The target is a gene transfer agent family protein from Haematobacter.

Target sequence: MANSFLGEVKVVANGSTFTLRLDFNAMCAFEDASGGTSSFDLLARYEVGAIRATEMRLLIWAALQHHHPDTTHETAGDVLSADGAILRRLIAAAAPATPEDAKGRRKKQ

Starting binder sequence: SLSRLMIRFMVFMYLALEKQGLKDKAEILKKIVEKIKSKKFRESFEEELERAKKEGEVEEIDEKNLLRLLKHLIKALEKIINQ

In silico complex, binder last:
């Protein structure tokens, strides 16, 4: 059986491979470090394109904690610099397309 | 994919609340979902809930942290409803 979030993404930064996981513990880590921004408010800002680079870096740092508890905010910045799409990849991995979505591939005109 | 992520958070929050004996709070969350105007959103929530009940265990999380996340989720959802 799967946990709350199954999806993980890997990225190479500074010659090392990092594995990110966005789960409830990551959301708590973000909130503990953020000084007042909830994880859900952050995701809402991301959806409308209003997320700030420091907020994105902090969420990436939080997502690193499960596998890489020793990482710093600077390392999270390096990860974000290595893969500017990392948050989009992480969201896709944490919420994979359903079989229905896979069958119903988009029709572009 | 962000809307799907939000729905998965909501579903897993609901299931975690049920598993940890907080069913009254799980029902509060479900009633808030029912107030969201988008029928597609509500249907996606119900579909994901049924899928998650069949496929997965929800990890236990410290009760204080679970309730904190619920409070923040509810506030975010109320902004959506009130717009």
């Amino acid at each position: 059986m799967a946990n709350s979030f199954l999806g993980e993404v890997k990225v190479v930064a500074n010659g090392s491979t990092f594995t990110l996981r966005l789960d409830f513990n990551a959301m708590c880590a973000f909130e503990d470090a953020s000084g007042g921004t909830s994880s859900f408010d952050l995701l809402a800002r991301y959806e409308v394109g209003a997320i700030r680079a420091t907020e994105m870096r902090l969420l990436i740092w939080a997502a690193l904690q499960h596998h890489h508890p020793d990482t710093t905010h600077e390392t999270a910045g390096d990860v974000l610099s290595a893969d500017g799409a990392i948050l989009r990849r992480l969201i896709a991995a944490a919420a994979p397309a359903t079989p229905e979505d896979a069958k119903g591939r988009r029709k572009k005109q | 994919s962000l809307s799907r992520l939000m729905i998965r958070f909501m579903v897993f929050m609901y299931l975690a609340l049920e598993k940890q004996g907080l069913k009254d709070k799980a029902e509060i969350l479900k009633k808030i979902v029912e107030k969201i105007k988008s029928k597609k959103f509500r249907e996606s929530f119900e579909e994901e809930l049924e899928r998650a009940k069949k496929e997965g265990e929800v990890e236990e999380i410290d009760e204080k942290n679970l309730l904190r996340l619920l409070k923040h989720l509810i506030k975010a959802l109320e902004k959506i409803i009130n717009q």

All structures and binding effects described here are computed predictions, and none has been measured.

What happens with E55A, in the binder's third helix? The result is a predicted gain in binding. The glutamate has no lasting contact with the target, and the alanine only grazes target A2. Nearby, binder E59 now lies against target D23 and hydrogen bonds to the backbone of F24, so the benefit may come from how the neighboring loop settles. E55A is carried forward.

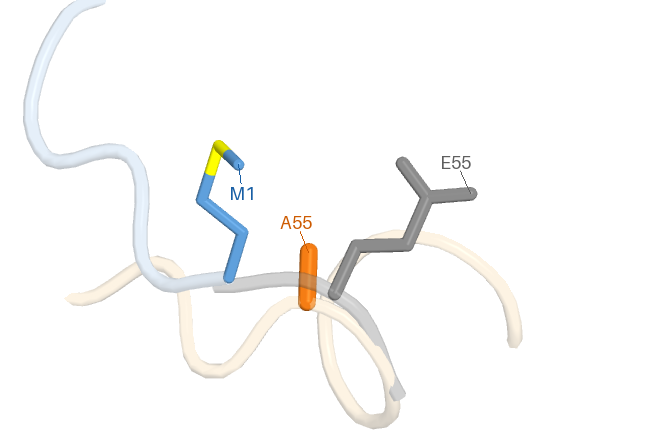
E55A near target M1, with the old binder laid onto the new pose, the old side chain gray, the new one orange and the target blue. In every panel, a dashed line is a polar contact in that particular model; the text counts only contacts that most of the models share.

How does N65T, in the fourth helix, compare with that design? It is predicted to diminish binding sharply. Asparagine and threonine both rest against target C28, but the mutant loses the hydrogen bonds from binder E59 and E60 to target N25. Threonine branches close to the backbone and may fit poorly beside that polar network. N65 stays.

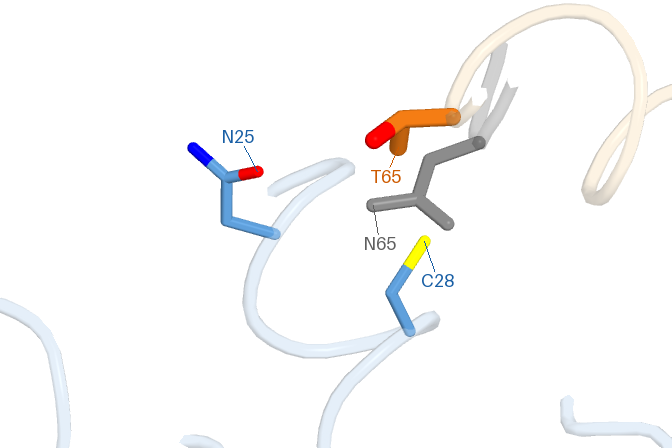
N65T with target N25 and C28.

What about L69F, one turn further along? The mutant shows a large predicted loss. Leucine sits against target F24 and C28, and phenylalanine reaches M27 and E31 as well. Touching more residues does not guarantee a good fit, and the rigid ring may crowd a space suited to leucine.

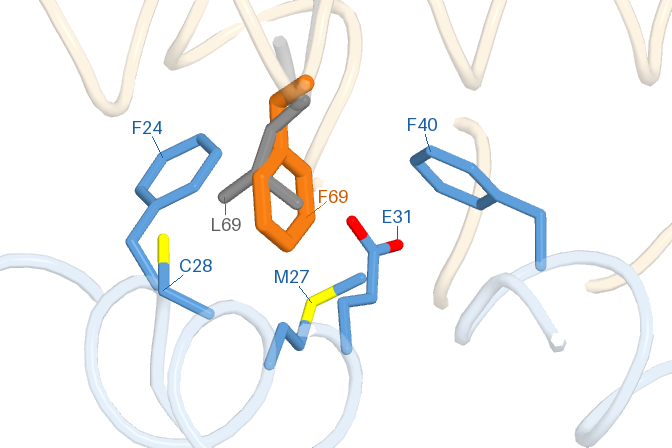
L69F among target F24, M27, C28, E31 and F40.

What does reversing a loop charge with E59K do? Predicted binding falls steeply. Although the glutamate is close to the like charge of target D23, it lies against D23 and F24 and hydrogen bonds to the backbone of F24 and N25 and to the N25 side chain. Lysine gives all of this up and ends near another like charge, target R21. The hydrogen bonds, which a carboxylate is well suited to accept, seem to outweigh the repulsion from D23.

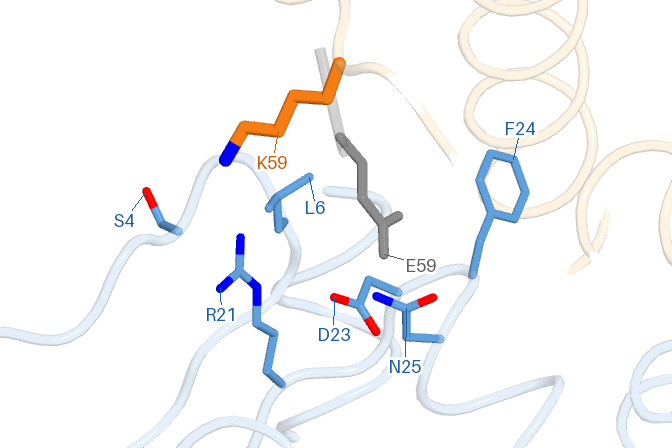
E59K with target R21, D23, F24 and N25.

How does a flexible side chain fare at position 69, in L69M? This too is predicted to diminish binding greatly. Methionine extends beyond leucine's partners to target M27, E31 and F40, while binder E59 loses its hold on D23 and F24. Both replacements spread further and fare worse, which suggests that the site prefers leucine's compact, branched shape.

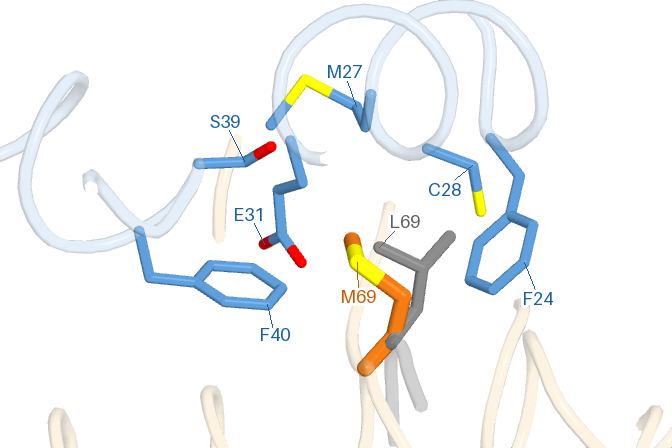
L69M with target F24, M27, C28, E31 and F40.

What follows from E47M, in the binder's third helix? Predicted binding is essentially unchanged. Neither side chain keeps up a contact with the target, so trading charge for hydrophobicity has little to act on. Binder R8 picks up a contact with target P96 without evident benefit, and the substitution is not retained.

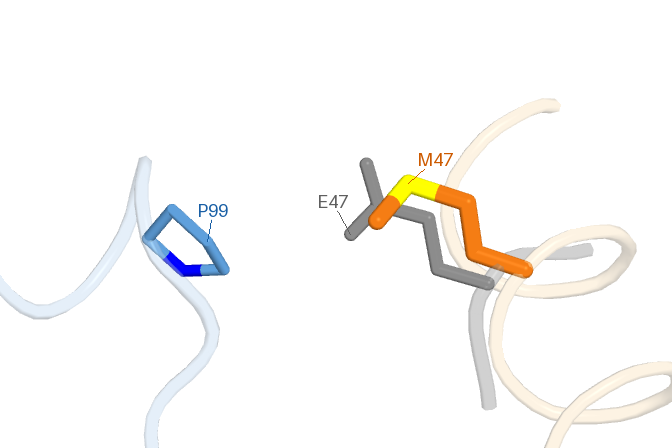
E47M with target P99.

And S1Y, at the very start of the binder? It brings a predicted loss. The serine makes no sustained contact, and the tyrosine merely brushes target I91. The contacts do not explain the decline, though a large ring at a chain end may have little chance of becoming buried.

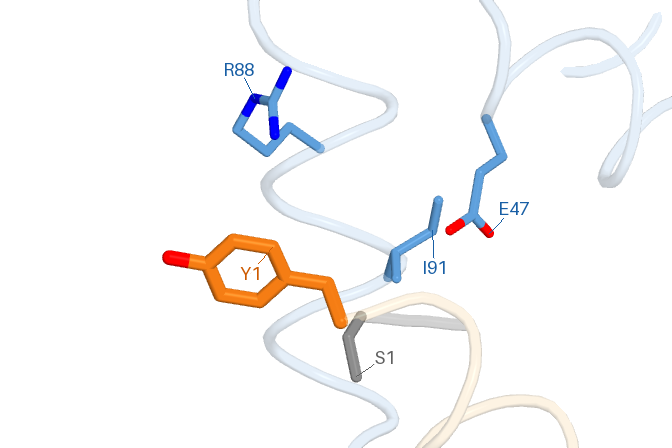
S1Y near target E47, R88 and I91.

What is the effect of K54E, a charge reversal in the third helix? It is predicted to boost binding. Neither residue engages the target directly, but binder R8 now meets target P96 and binder E57 meets target F5. The R8 contact also appears with E47M, so it is unlikely to be the whole explanation, and the effect may be an indirect one on the helix and following loop. K54E joins E55A in the best design so far.

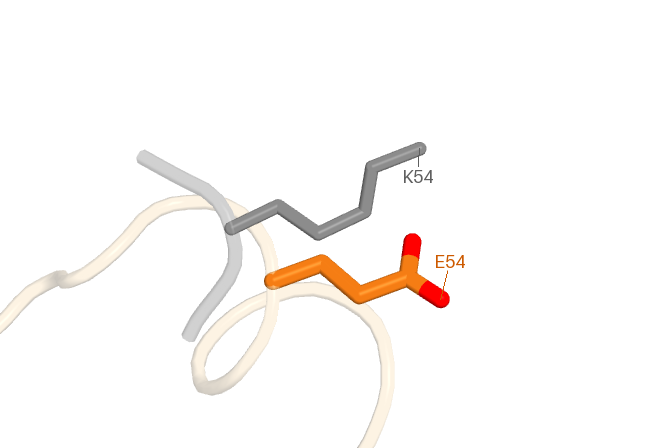
K54E, with no target residue close enough to be drawn.

Where does H72R, in the fourth helix, lead? It leads to a large predicted loss. Histidine hydrogen bonds to target E31 and lies against S38 and F40. Arginine keeps those neighbors, forms a salt bridge with E31 and adds a hydrogen bond to the backbone of G36. These attractive contacts do not account for the result. Perhaps the compact ring fits better than a long chain that must be held still.

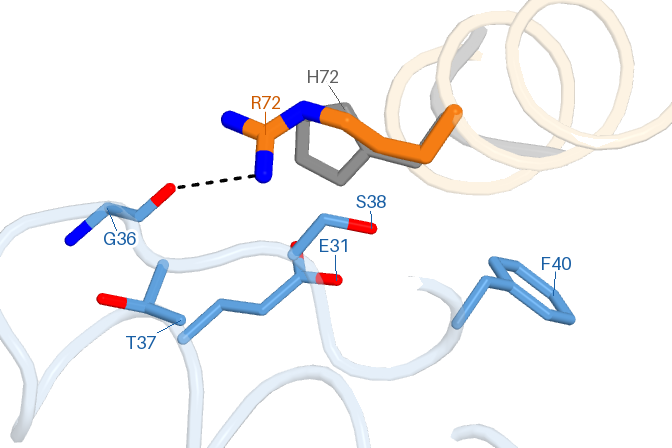
H72R with target E31, G36, S38 and F40.

What happens when L5Q places an amide in the first helix? Binding is predicted to drop markedly. Leucine nestles against target I91, A94 and A95, a nonpolar helix end and the start of a loop. Glutamine stays beside I91 and hydrogen bonds to its backbone, but loses both alanines. The polar contact apparently cannot replace leucine's fit against this surface.

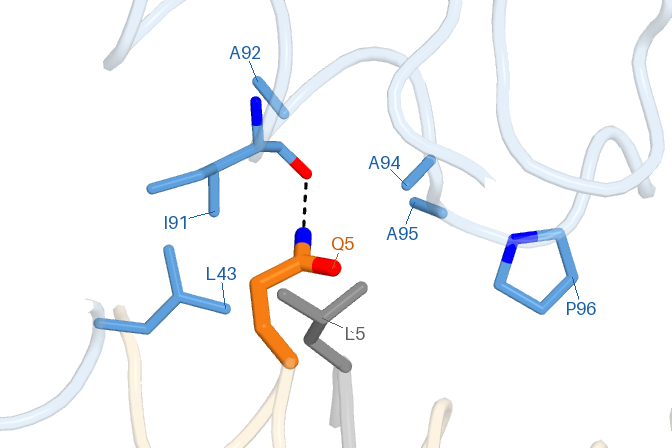
L5Q with target I91, A94 and A95.

How do the joint substitutions M6N/E60D/A76Y fare? Together they give a predicted gain. In the first helix, asparagine gives up methionine's contact with target F40, while in the fourth, tyrosine leans on F40, which alanine hardly reached, and on A44. In the loop, D60 keeps the backbone hydrogen bond to target N25 and adds one to N3. Binder V58 also pairs backbone to backbone with target S4, and binder R8 hydrogen bonds to the backbone of target L6. Both aromatic packing and a better grip on the target's N-terminal segment may help, but no single substitution can be credited. All three enter the best design so far.

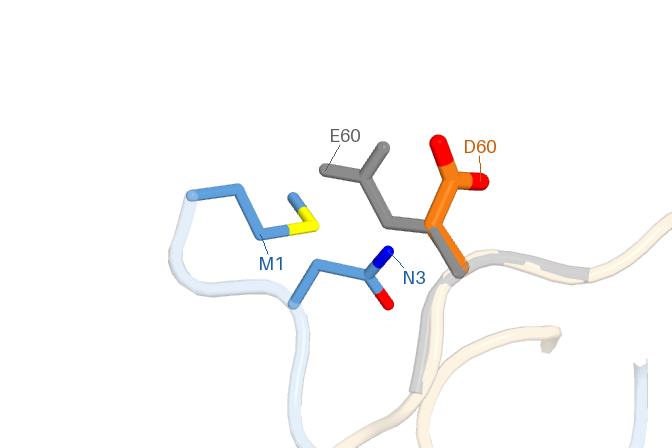
E60D, one of the joint substitutions, with target M1 and N3.

What comes of combining R51I/A52Y/E57L? The combination is predicted to diminish binding severely. From the third helix, I51 reaches target P99 and Y52 skims P96, where neither original residue had a stable contact. In the loop, L57 touches target N3 in place of the glutamate's S4. Binder R4 loses its hold on P96, and binder F9 leaves target L6. The added hydrophobic groups may disturb existing contacts, though this mutant cannot separate their roles.

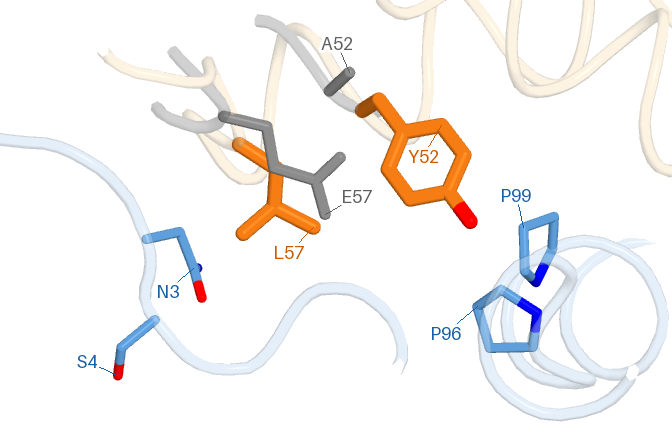
E57L and A52Y with target N3, S4, P96 and P99.

What does R8H do in the first helix? It produces a predicted loss. Arginine lies along target L6 and P96 and hydrogen bonds to the backbones of L6 and A94, linking regions far apart in the target's sequence. Histidine touches only target F5, and binder F9 and F12 both lose L6. The short ring probably lacks the reach and hydrogen bond donors to span that gap.

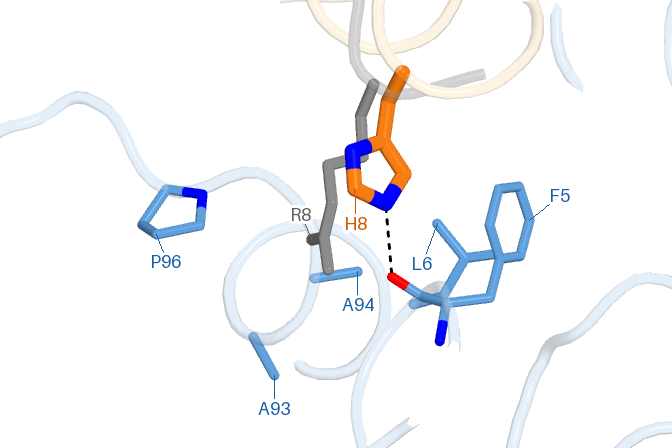
R8H with target F5, L6, A94 and P96.

How does A52Y behave on its own? The predicted loss is large. The tyrosine meets target F5, where alanine made no regular contact, but binder R8 and F9 part from target L6, and binder L2 from target E47. Bulk here may displace the target's N-terminal segment. This substitution could by itself account for the decline with R51I/A52Y/E57L, although that does not clear the other two.

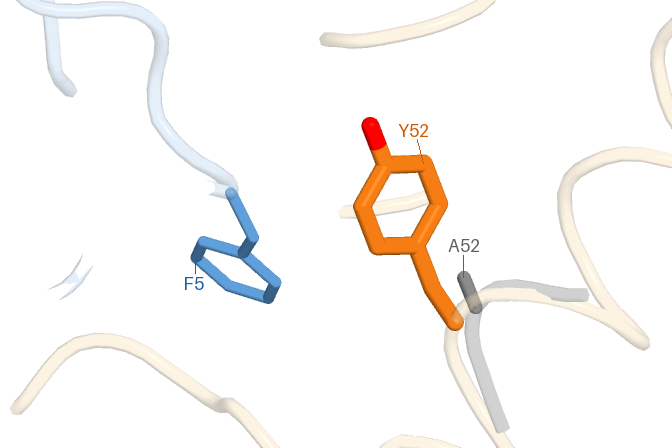
A52Y with target F5.

What about L5V, which keeps position 5 hydrophobic? It is predicted to diminish binding substantially. In the best design so far, leucine rests on target A94. Valine touches both A94 and I91, yet binder R8 and F9 lose target L6. Taken with L5Q, this suggests that shape matters along with nonpolar character, since valine is shorter than leucine and less at home in a helix.

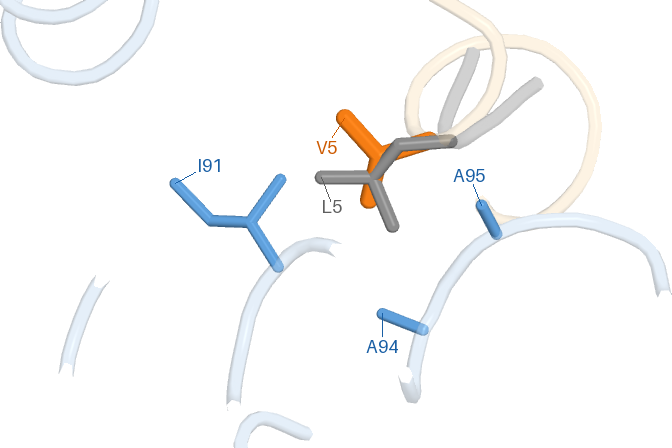
L5V with target I91, A94 and A95.

What happens with R68I, in the fourth helix? A heavy loss of binding is predicted. Arginine lies over target C28 and forms salt bridges with E31 and D32, whereas isoleucine scarcely reaches E31. Binder R8 and F9 also lose target L6. The likeliest cause is that the acidic face of this target helix is deprived of a long, positively charged partner.

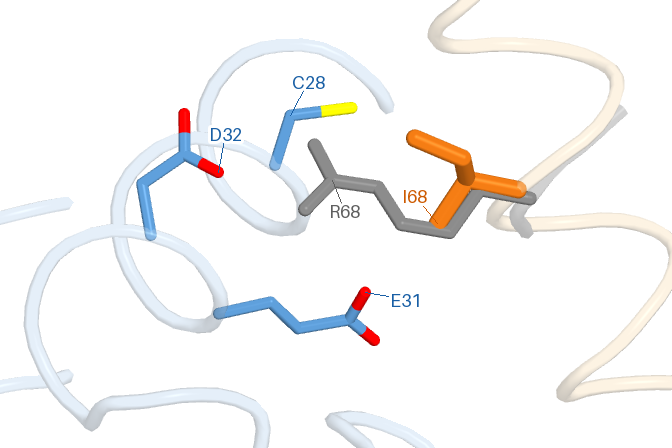
R68I with target C28, E31 and D32.

How does the mutant A52Y/E59Q/N65K compare? It shows a large predicted loss, and the binder shifts on the target. Y52 now touches target A95. Q59 keeps the backbone hydrogen bond to target F24 and avoids the charge repulsion with D23, but loses the bonds to N25. K65 stays on target C28 and makes its own hydrogen bond to N25. Meanwhile binder R4 and R8 lose their hydrogen bonds to target P96 and L6, respectively. Since A52Y alone is very unfavorable, the effects of the other substitutions remain unresolved.

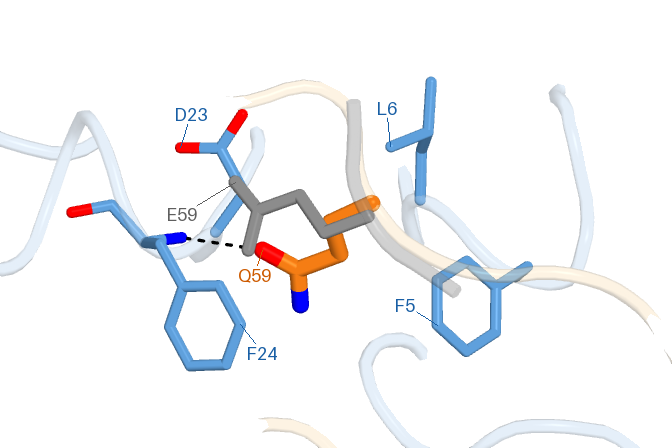
E59Q with target F5, L6, D23 and F24, with the old binder laid onto the new pose.

What is the effect of E48F, in the third helix? Predicted binding declines. The glutamate only just reaches target P96, while phenylalanine settles against both P96 and F5. However, binder V58 loses its backbone pairing with target S4, binder F12 leaves S4, and binder F9 leaves target L6. As with A52Y, a new ring may draw the target's N-terminal segment away from a better arrangement.

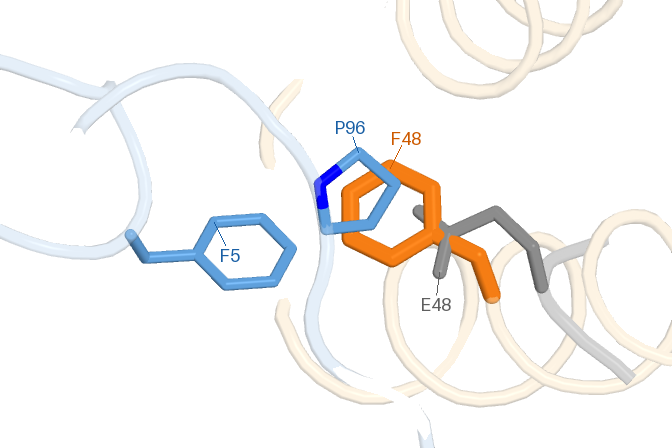
E48F with target F5 and P96.

The best design overall therefore carries M6N/K54E/E55A/E60D/A76Y. It is predicted to bind far better than the starting design, and its modelled interface is a confident one.

Final binder sequence: SLSRLNIRFMVFMYLALEKQGLKDKAEILKKIVEKIKSKKFRESFEEELERAKEAGEVEDIDEKNLLRLLKHLIKYLEKIINQ

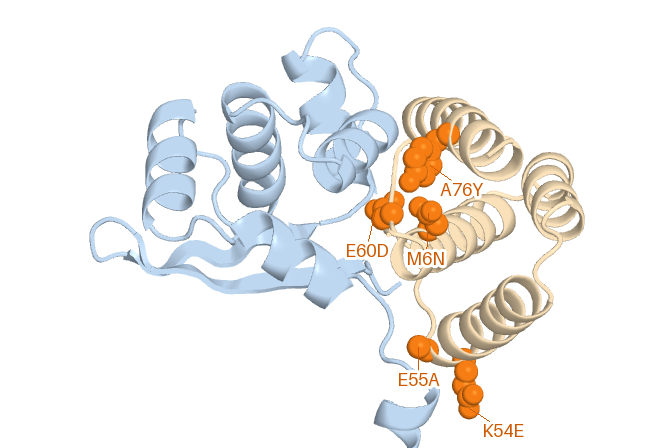
The whole final complex, with the target pale blue, the binder pale orange and the side chains that differ from the start as orange spheres.

What, then, does this target want from a binder? The predictions favor a well-fitted hydrophobic center, with binder F9, F12, M13, I61, L66, L69, L73 and Y76 covering the surface around target F24, M27, F40 and L43. Leucine is preferred to the alternatives tried at binder position 69, and also at position 5 beside target A94.

Around that center, they favor particular polar partners. Binder R68 pairs with target E31 and D32, and binder K79 with target D41, while position 72 does better with histidine than arginine. Binder R8 spans the backbones of target L6 and A94, and binder R4 holds target P96. In the binder's loop, E59 accepts hydrogen bonds at target F24 and N25, apparently helped by the binder's N65 nearby, and the backbones of V58 and D60 engage target S4, N3 and N25.

In the binder's third helix, the predictions favor glutamate at 54 and alanine at 55, and disfavor aromatic rings at 48 and 52. They also argue against tyrosine at 1, lysine at 59, threonine at 65 and stripping the charge from 68. Extra contacts alone are a poor guide, especially when they come at the expense of the hold on target S4, L6 or N25.